# Fitting a nanobody to a charged helical surface on a PIN domain protein

A surface rich in charged side chains is already well served by water. A binder that covers it has to replace the lost hydration with polar partners while finding nonpolar surface to pack against. That was the problem posed by this target, a PIN domain-containing protein from Bacillales, whose largely helical site mixed many acidic residues with aromatic and aliphatic ones.

Target sequence: MYRKKGRKRLMLDSNLIKQLIKERSELHLNDPKGYDFWERLTELLSANTLETIEFFEACTEQEAYWLSEIFEDISARVNSRDFIECIKRVDRKYPELQLSKDIRVAEDFMDRT

Starting nanobody: DVQLVESGGGLVQPGGSLRLSCAASGFTSDLKIMGWFRQAPGKEREFIGAIDFIFDITYYEVSEKGRFTISRDNSKNTLYLQMNSLRPEDTAVYYCAAKESLSPRVGYEYWGQGTLVTVSS

Backbone model:
């Protein structure tokens, strides 16, 4: 029997996401491998909005910095006001990152069908 | 509004060094990244490198191979490009640029007028 009794738990692989962010942080800004980083992280962080919000609520300042590069990509896929409010909370938690413009771009990318 | 003014260009011999400066003025508090670009005659504009203002992380185009160094003066909003071991192919107009967003979809928003560097015997 494949099915476990009880609740099916978090599908988001937080450790993989953290490792990918670390690998991104070790690349130069224009390194062609950066495209693989953006694509892979966008897929992982767009699969389940609630799990994505939970990840962002617990992420570090450095993780938020690098993930801000893909705020609009995630927003376009999840198309969720809750996600926008989540990244606004990240900005309030880490105000030195100055994420307001990145969040506005993400908000503008909502509703891209 | 943000204004960027480059200086320090000129004629230099092969193997020589030159330091370019870019002074930022105006409403600079929202800037997150400043960078250097160059454009040789008949070629597309080429990214050289940049520095972020949040963590002071420097980024260089891979092909520069350590000849160029980017730095800044925190107290004056001035960006520098130290160029060493200059070659004739480094001849170009060098541009300073700045942006307020980390997003790769948002390009550099503010540009200087450029400063000419000529590397010639």

Residues are numbered sequentially along each chain, without an antibody numbering scheme. All structures and all shifts in binding described here were computed, and none was checked by experiment.

In the starting model, the binder's CDR1 loop lay by target Gln98, CDR2 gathered around target Tyr65, and CDR3 reached across charged target residues including Glu72, Lys101 and Asp102. Each variant was made from the best design so far, called the reference, and compared with it.

## 1. Val106Ile

The binder received the change Val106Ile, and the predicted outcome for binding was a large improvement. Valine at this CDR3 position had no lasting contact with the target, whereas isoleucine, one carbon larger, just reached target Lys101 and Val105. Elsewhere, binder Ile33 settled against target Leu29, and binder Glu61 gained a hydrogen bond to target His28.

The local contact seemed too light to explain so much, so a better seating of the whole binder may have contributed. This variant became the reference.

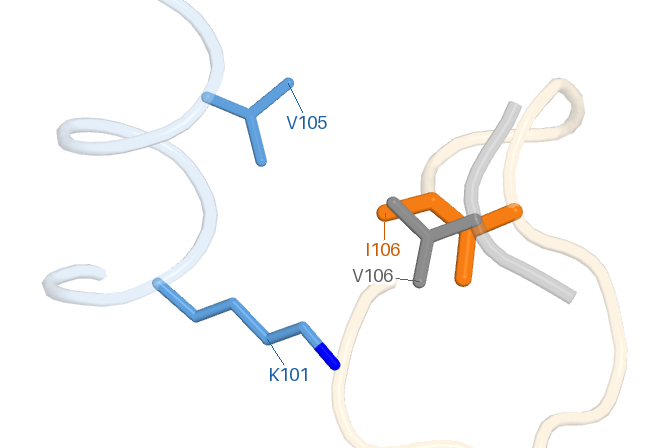
Val106Ile beside target Lys101 and Val105, with the old side chain in gray, the new one in orange and target residues in blue. Only one of the repeated predictions is pictured each time, with dashes for its possible hydrogen bonds; only those that persist from model to model count as bonds in the text.

## 2. Leu102Gly

In predicted binding, the Leu102Gly variant fell far short of the reference. The CDR3 leucine had rested against target Tyr65 and Glu69, and with glycine the binder could not be placed reliably. Removing the side chain probably left that surface uncovered and made the loop more flexible. Leucine stayed.

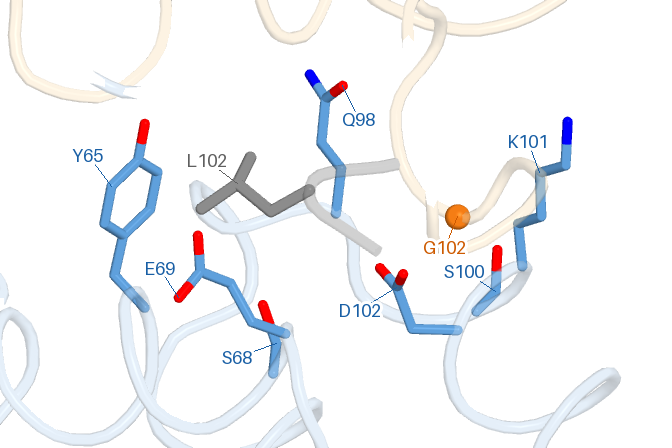
Leu102Gly laid onto the earlier design's pose, with target residues including Tyr65, Ser68, Glu69 and Asp102.

## 3. Ser29Ala

With Ser29Ala in CDR1, computed affinity was lowered relative to the reference. The hydrogen bond to target Gln98 survived, since it used the binder's backbone. However, binder Ile33 lost its packing with target Leu29, and binder Glu61 its bond to target His28. The serine hydroxyl may have helped shape the loop, although the link to those losses was unclear. The change was dropped.

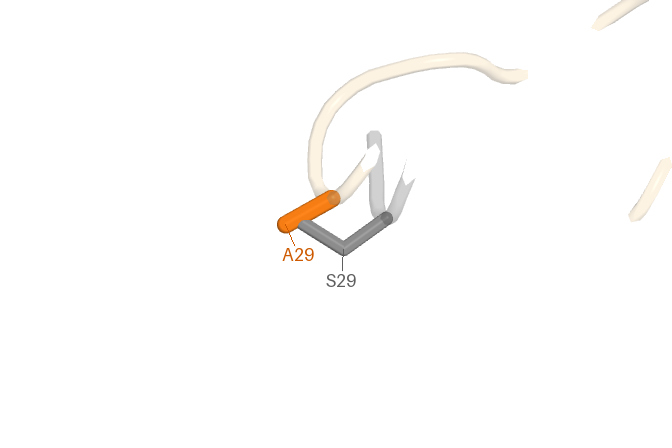
Ser29Ala, with no target residue near enough to be drawn.

## 4. Tyr108Ser

Bearing Tyr108Ser, the binder was predicted to hold the target less strongly. The CDR3 tyrosine had only grazed target Asn30, and serine made no persistent contact. New packing appeared between binder Phe37, Leu102 and Ile106 and target Asn30, Trp66 and Val105, respectively. Meanwhile, binder Ser29 lost its hydrogen bond to target Gln98, binder Pro104 left target Glu69, and binder Glu109 lost its salt bridge to target Lys101.

Such scattered effects suggested that the ring supported the loop's shape. Tyrosine was kept.

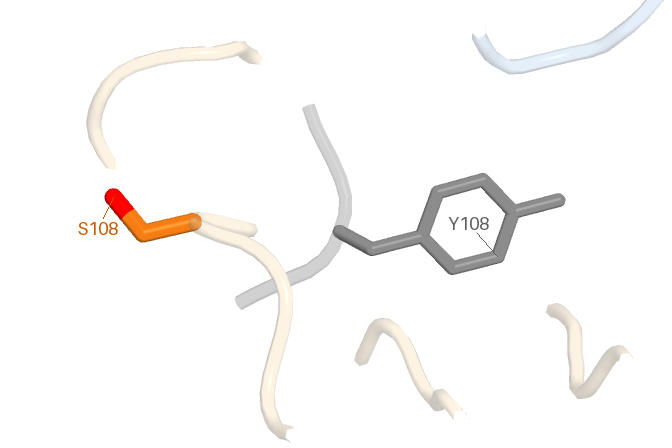
Tyr108Ser, with the old binder laid onto the new pose and no target residue close enough to show.

## 5. Asp52Met

Asp52Met was introduced into CDR2, and the result was a steep decline in modelled binding. Aspartate had both touched and hydrogen-bonded to target Tyr65, while the methionine variant had no dependable pose. A longer, nonpolar side chain would be a poor substitute for that hydrogen bond and might also crowd the tyrosine. The reference stood.

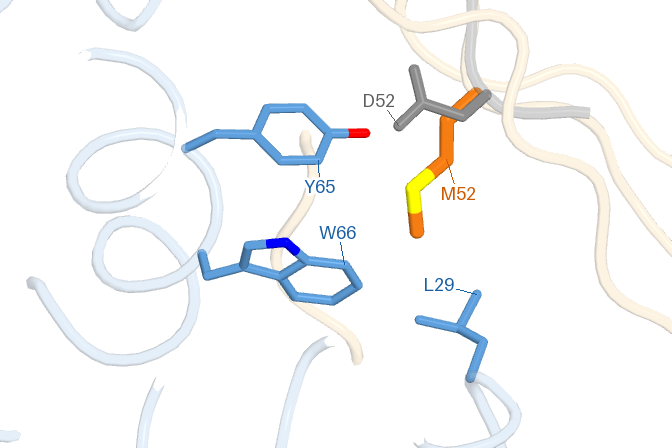
Asp52Met with target Leu29, Tyr65 and Trp66.

## 6. Asp30Gly

The Asp30Gly variant underperformed the reference in predicted binding. Old and new residues alike only brushed target Gln98 from CDR1. The losses lay elsewhere, in the packing of binder Phe47, Asp52 and Phe55 against target His28, Tyr65 and Glu61, respectively. Glycine allows a backbone many more conformations, so a looser CDR1 may have unsettled the wider interface. The change was not kept.

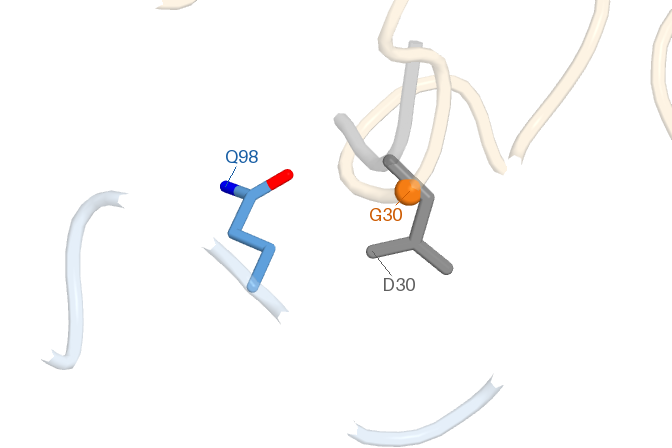
Asp30Gly next to target Gln98.

## 7. Ile54Tyr

For Ile54Tyr, the expected affinity was below that of the reference. The CDR2 isoleucine had lain against target Tyr65, Glu96 and Leu97. Tyrosine exchanged the Glu96 contact for packing and a hydrogen bond with target Glu61, and binder Phe55 reached target Trp66. Yet binder Lys32, Phe47 and Asp52 lost their respective packing with target Gln98, His28 and Tyr65.

The new hydrogen bond apparently did not repay the cost of accommodating a larger ring. Isoleucine remained.

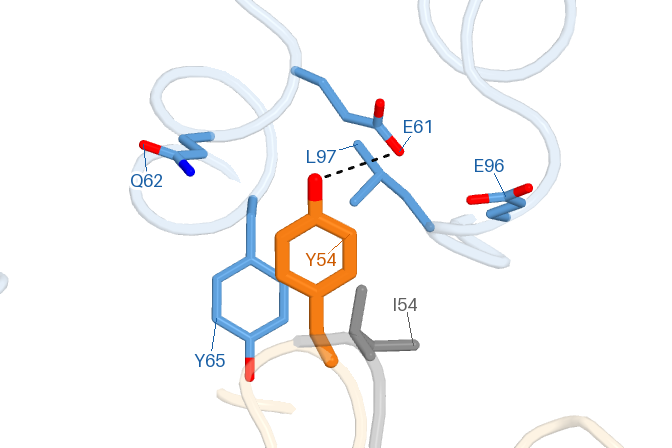
Ile54Tyr among target Glu61, Gln62, Tyr65, Glu96 and Leu97.

## 8. Lys32His

Carrying Lys32His, the binder was computed to bind much less strongly. The CDR1 lysine had hydrogen-bonded to the backbone of target Leu97 and Gln98, leaned against Gln98 and formed a salt bridge with target Asp102. Histidine, shorter and mostly uncharged at neutral pH, preserved all of these except the salt bridge.

That made the missing charge pair a likely cause, though other contacts shifted too. Binder Asp30 and Leu102 gained contacts with target Gln98 and Asp102, while binder Ser29, Glu61 and Leu102 lost theirs with target Gln98, His28 and Glu69, respectively. Lysine was retained.

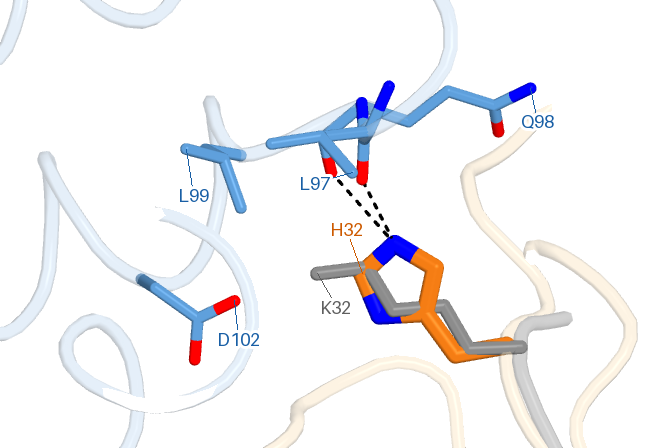
Lys32His with target Leu97, Gln98, Leu99 and Asp102.

## 9. Lys32Glu

The same position took the change Lys32Glu, and predicted binding declined sharply. No trustworthy pose emerged, but in the old arrangement glutamate would have faced target Asp102 with a like charge, and its side chain could not have donated lysine's hydrogen bonds to the target backbone. Together with the histidine result, this pointed to a need for a positive charge with sufficient reach. Lysine again stayed.

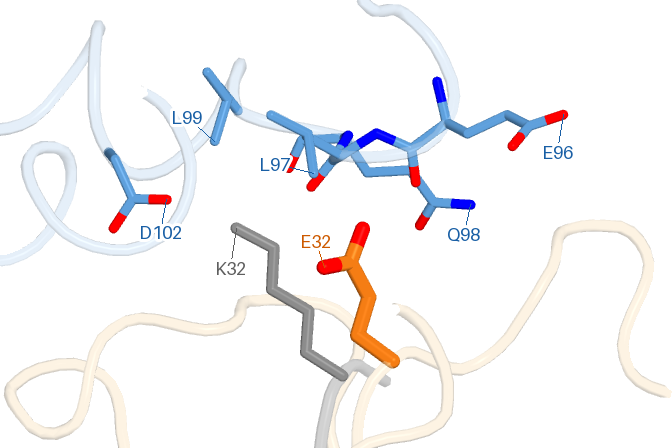
Lys32Glu with target Glu96, Leu97, Gln98, Leu99 and Asp102.

## 10. Ile57Thr

The Ile57Thr variant outperformed the reference in modelled binding. Neither residue at this CDR2 position kept up any contact with the target, so the contacts did not explain the gain. A smaller, more polar side chain may simply have suited the loop's surroundings. The new reference carried both Ile106 and Thr57.

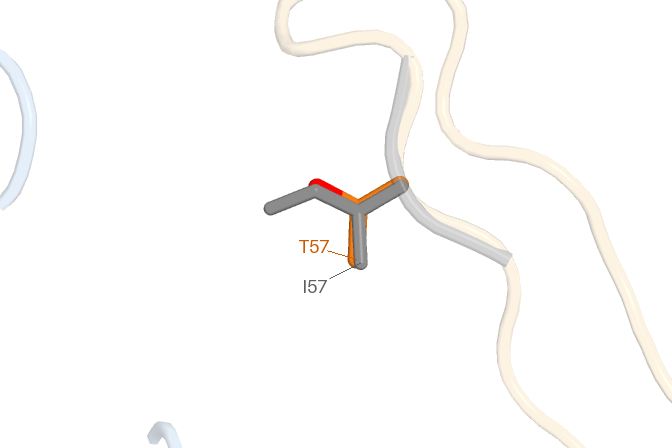
Ile57Thr, with no target residue within drawing distance.

## 11. Phe55Trp

With Phe55Trp, predicted affinity was neither clearly raised nor lowered. Both rings at this CDR2 position lay against target Glu61, Gln62 and Tyr65. Tryptophan also reached target Leu97, but binder Tyr59 lost touch with target Trp66. The site seemed to accept either aromatic residue without rewarding extra size, and phenylalanine was left in place.

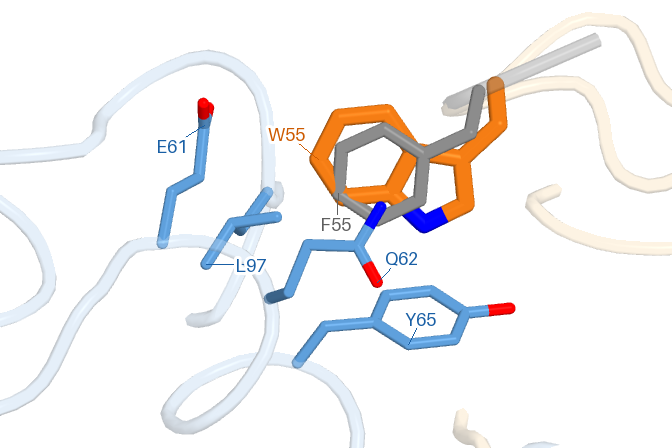
Phe55Trp with target Glu61, Gln62, Tyr65 and Leu97.

## 12. Leu102Arg

Bearing Leu102Arg, the binder was expected to bind with about the same strength. Arginine kept leucine's packing with target Tyr65 and Glu69 and extended it to Ser68 and Asp102. It also formed a salt bridge with target Glu69, hydrogen-bonded to target Ser68 and the Tyr65 backbone, and bonded through its own backbone to target Asp102. Binder Phe55 gained contact with target Leu97.

Against this, binder Asp30 and Lys32 lost hydrogen bonds to target Gln98 and Leu97, respectively, and binder Arg105 lost packing with target Glu72. Those losses, and the cost of stripping water from arginine, may have cancelled the gains. The change was not adopted.

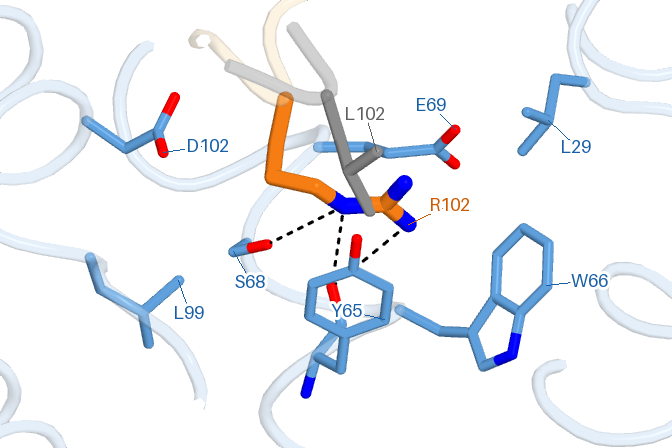
Leu102Arg among target residues including Tyr65, Ser68, Glu69 and Asp102.

## 13. Leu102Pro

Leu102Pro was made in the binder, and the computed outcome was a large decline in binding. Where leucine had fitted against target Tyr65 and Glu69, proline gave no convincing bound arrangement. Its ring restricts the backbone, removes the amide hydrogen and projects only a short way. Since flexible glycine and rigid proline both fared badly, lost side-chain reach was a plausible common cause. The reference was unchanged.

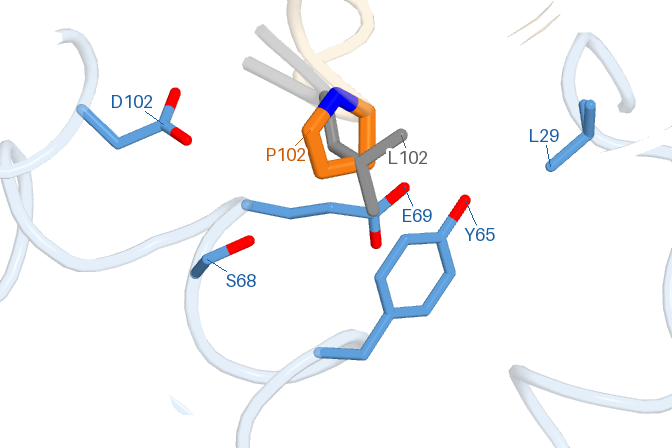
Leu102Pro with target Leu29, Tyr65, Ser68, Glu69 and Asp102.

## 14. Ser103Gly

The Ser103Gly variant trailed the reference in predicted binding. The CDR3 serine had hydrogen-bonded to target Glu72, whereas glycine merely skimmed target Glu69 and Asp102. Binder Arg105 also lost packing with target Glu72 and Phe109, and binder Asp30 its backbone bond to target Gln98. A hydroxyl is a compact partner for a carboxylate, and this one probably steadied the loop as well. Serine was kept.

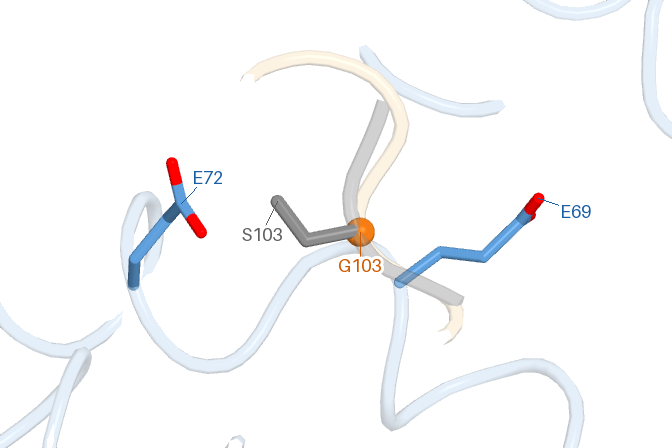
Ser103Gly near target Glu69 and Glu72.

## 15. Glu109Asp

After Glu109Asp, modelled affinity was lower than in the reference. Both acids at this CDR3 position formed a salt bridge with target Lys101, so the contacts alone offered no explanation. Aspartate is one methylene shorter and may have made the same pairing with poorer geometry. Glutamate remained.

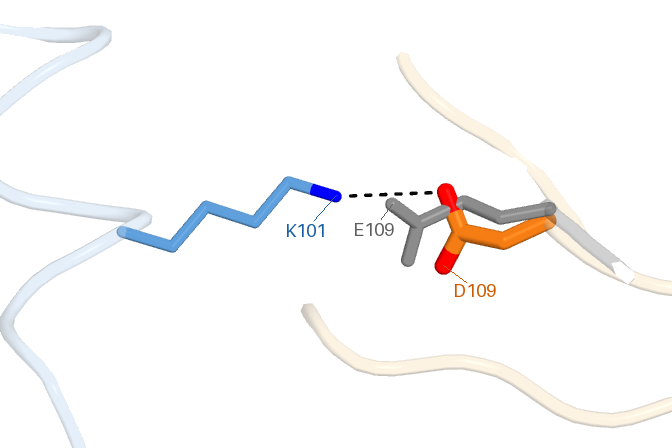
Glu109Asp with target Lys101.

## 16. Arg105Met

With Arg105Met in CDR3, the binder's predicted binding strength was essentially unchanged. Arginine had formed salt bridges with target Glu72 and Asp73 and lain along target Glu72 and Phe109. Methionine kept only the contact with that phenylalanine. The bridges evidently offered little net advantage, perhaps because water served those charges nearly as well. The reference kept arginine.

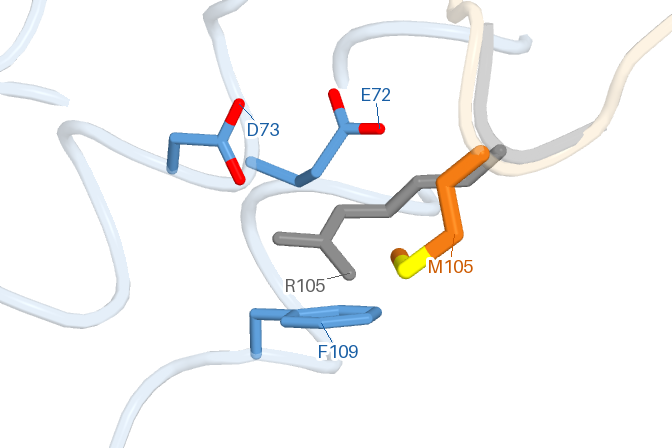
Arg105Met with target Glu72, Asp73 and Phe109.

## 17. Asp30Tyr

The change Asp30Tyr brought no appreciable difference in computed binding. In the current reference, the backbone of binder Asp30 hydrogen-bonded to target Gln98, which tyrosine touched only lightly. Since tyrosine was tolerated where glycine had done harm, this position may have needed the backbone restraint that comes with a side chain more than it needed a charge. Aspartate stayed.

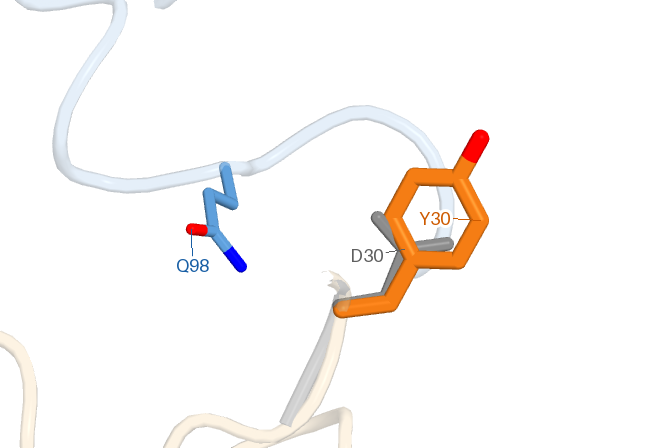
Asp30Tyr beside target Gln98.

## 18. Leu102Met

The Leu102Met variant surpassed the reference in predicted binding. Methionine preserved the packing with target Tyr65 and Glu69, extended it to Ser68, and hydrogen-bonded through its backbone to target Asp102. Binder Phe55, Ser101 and Ile106 also gained packing with target Leu97, Lys101 and Val105, respectively.

Arginine had reached the same serine and made the same backbone bond without a net gain. Methionine may have done better by offering a flexible, unbranched chain with no charge to bury. This variant became the reference.

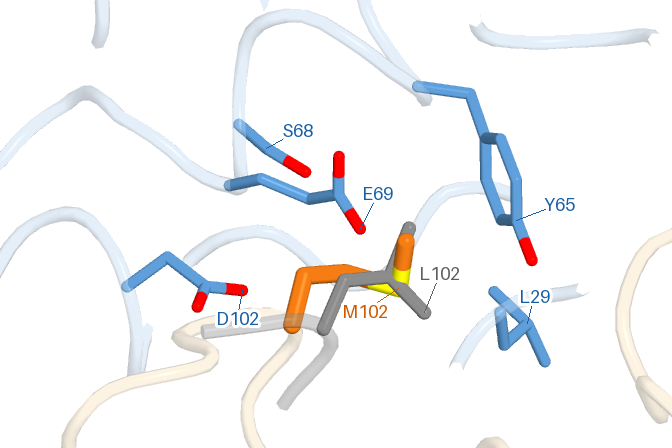
Leu102Met with target Leu29, Tyr65, Ser68, Glu69 and Asp102.

## 19. Tyr59Phe

For Tyr59Phe, expected affinity was about level with the reference. Either ring at this CDR2 position rested against target His28 and Leu29, suggesting that the hydroxyl added little. The change was not carried forward.

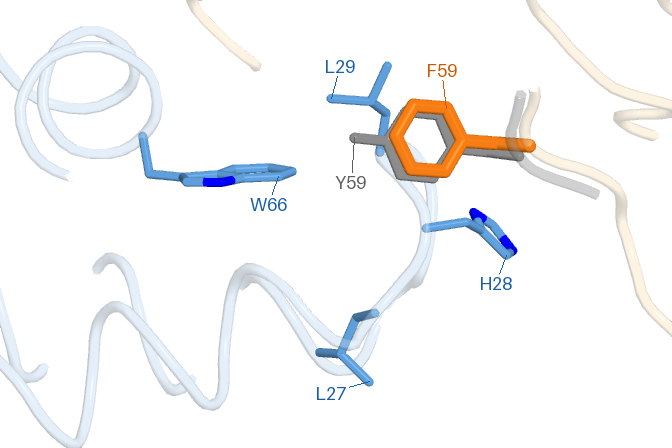
Tyr59Phe with target Leu27, His28, Leu29 and Trp66.

## The resulting design and what the target favored

The best design overall combined Ile57Thr, Leu102Met and Val106Ile. It was predicted to bind far better than the starting nanobody, and its interface was modelled with confidence.

Final nanobody: DVQLVESGGGLVQPGGSLRLSCAASGFTSDLKIMGWFRQAPGKEREFIGAIDFIFDTTYYEVSEKGRFTISRDNSKNTLYLQMNSLRPEDTAVYYCAAKESMSPRIGYEYWGQGTLVTVSS

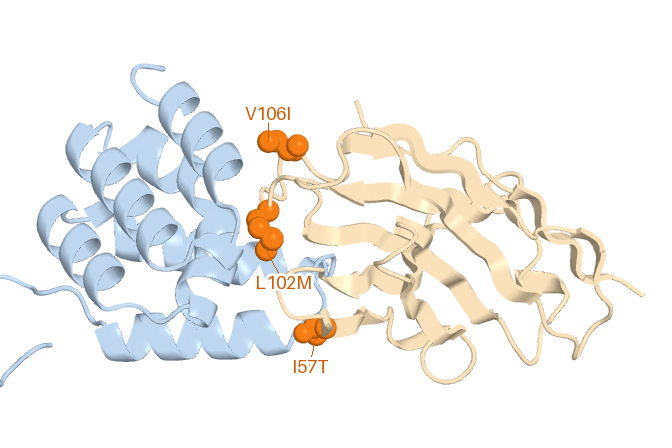
The whole final complex, with the target in pale blue, the binder in pale orange and the side chains that differ from the start as orange spheres.

The predictions favored a binder that surrounded target Tyr65 with well-fitted side chains: a short hydrogen-bonding acid at binder position 52, isoleucine over tyrosine at 54, an aromatic ring at 55 and a long, preferably uncharged chain at 102. They also favored isoleucine at 106, beside target Val105, and threonine at 57 for reasons the contacts left open. Either tyrosine or phenylalanine at 59 served to cover target His28 and Leu29.

Among polar contacts, the predictions favored keeping binder Lys32 opposite target Asp102, binder Ser103 opposite target Glu72, and the full length of binder Glu109 opposite target Lys101. The charge at binder position 105 appeared dispensable. The binder changes to avoid were histidine or an acid at 32, methionine at 52, proline at 102, and glycine at 30, 102 or 103. Trimming binder Ser29 or Tyr108 also lowered predicted binding, even though those side chains had shown little direct contact when they were changed.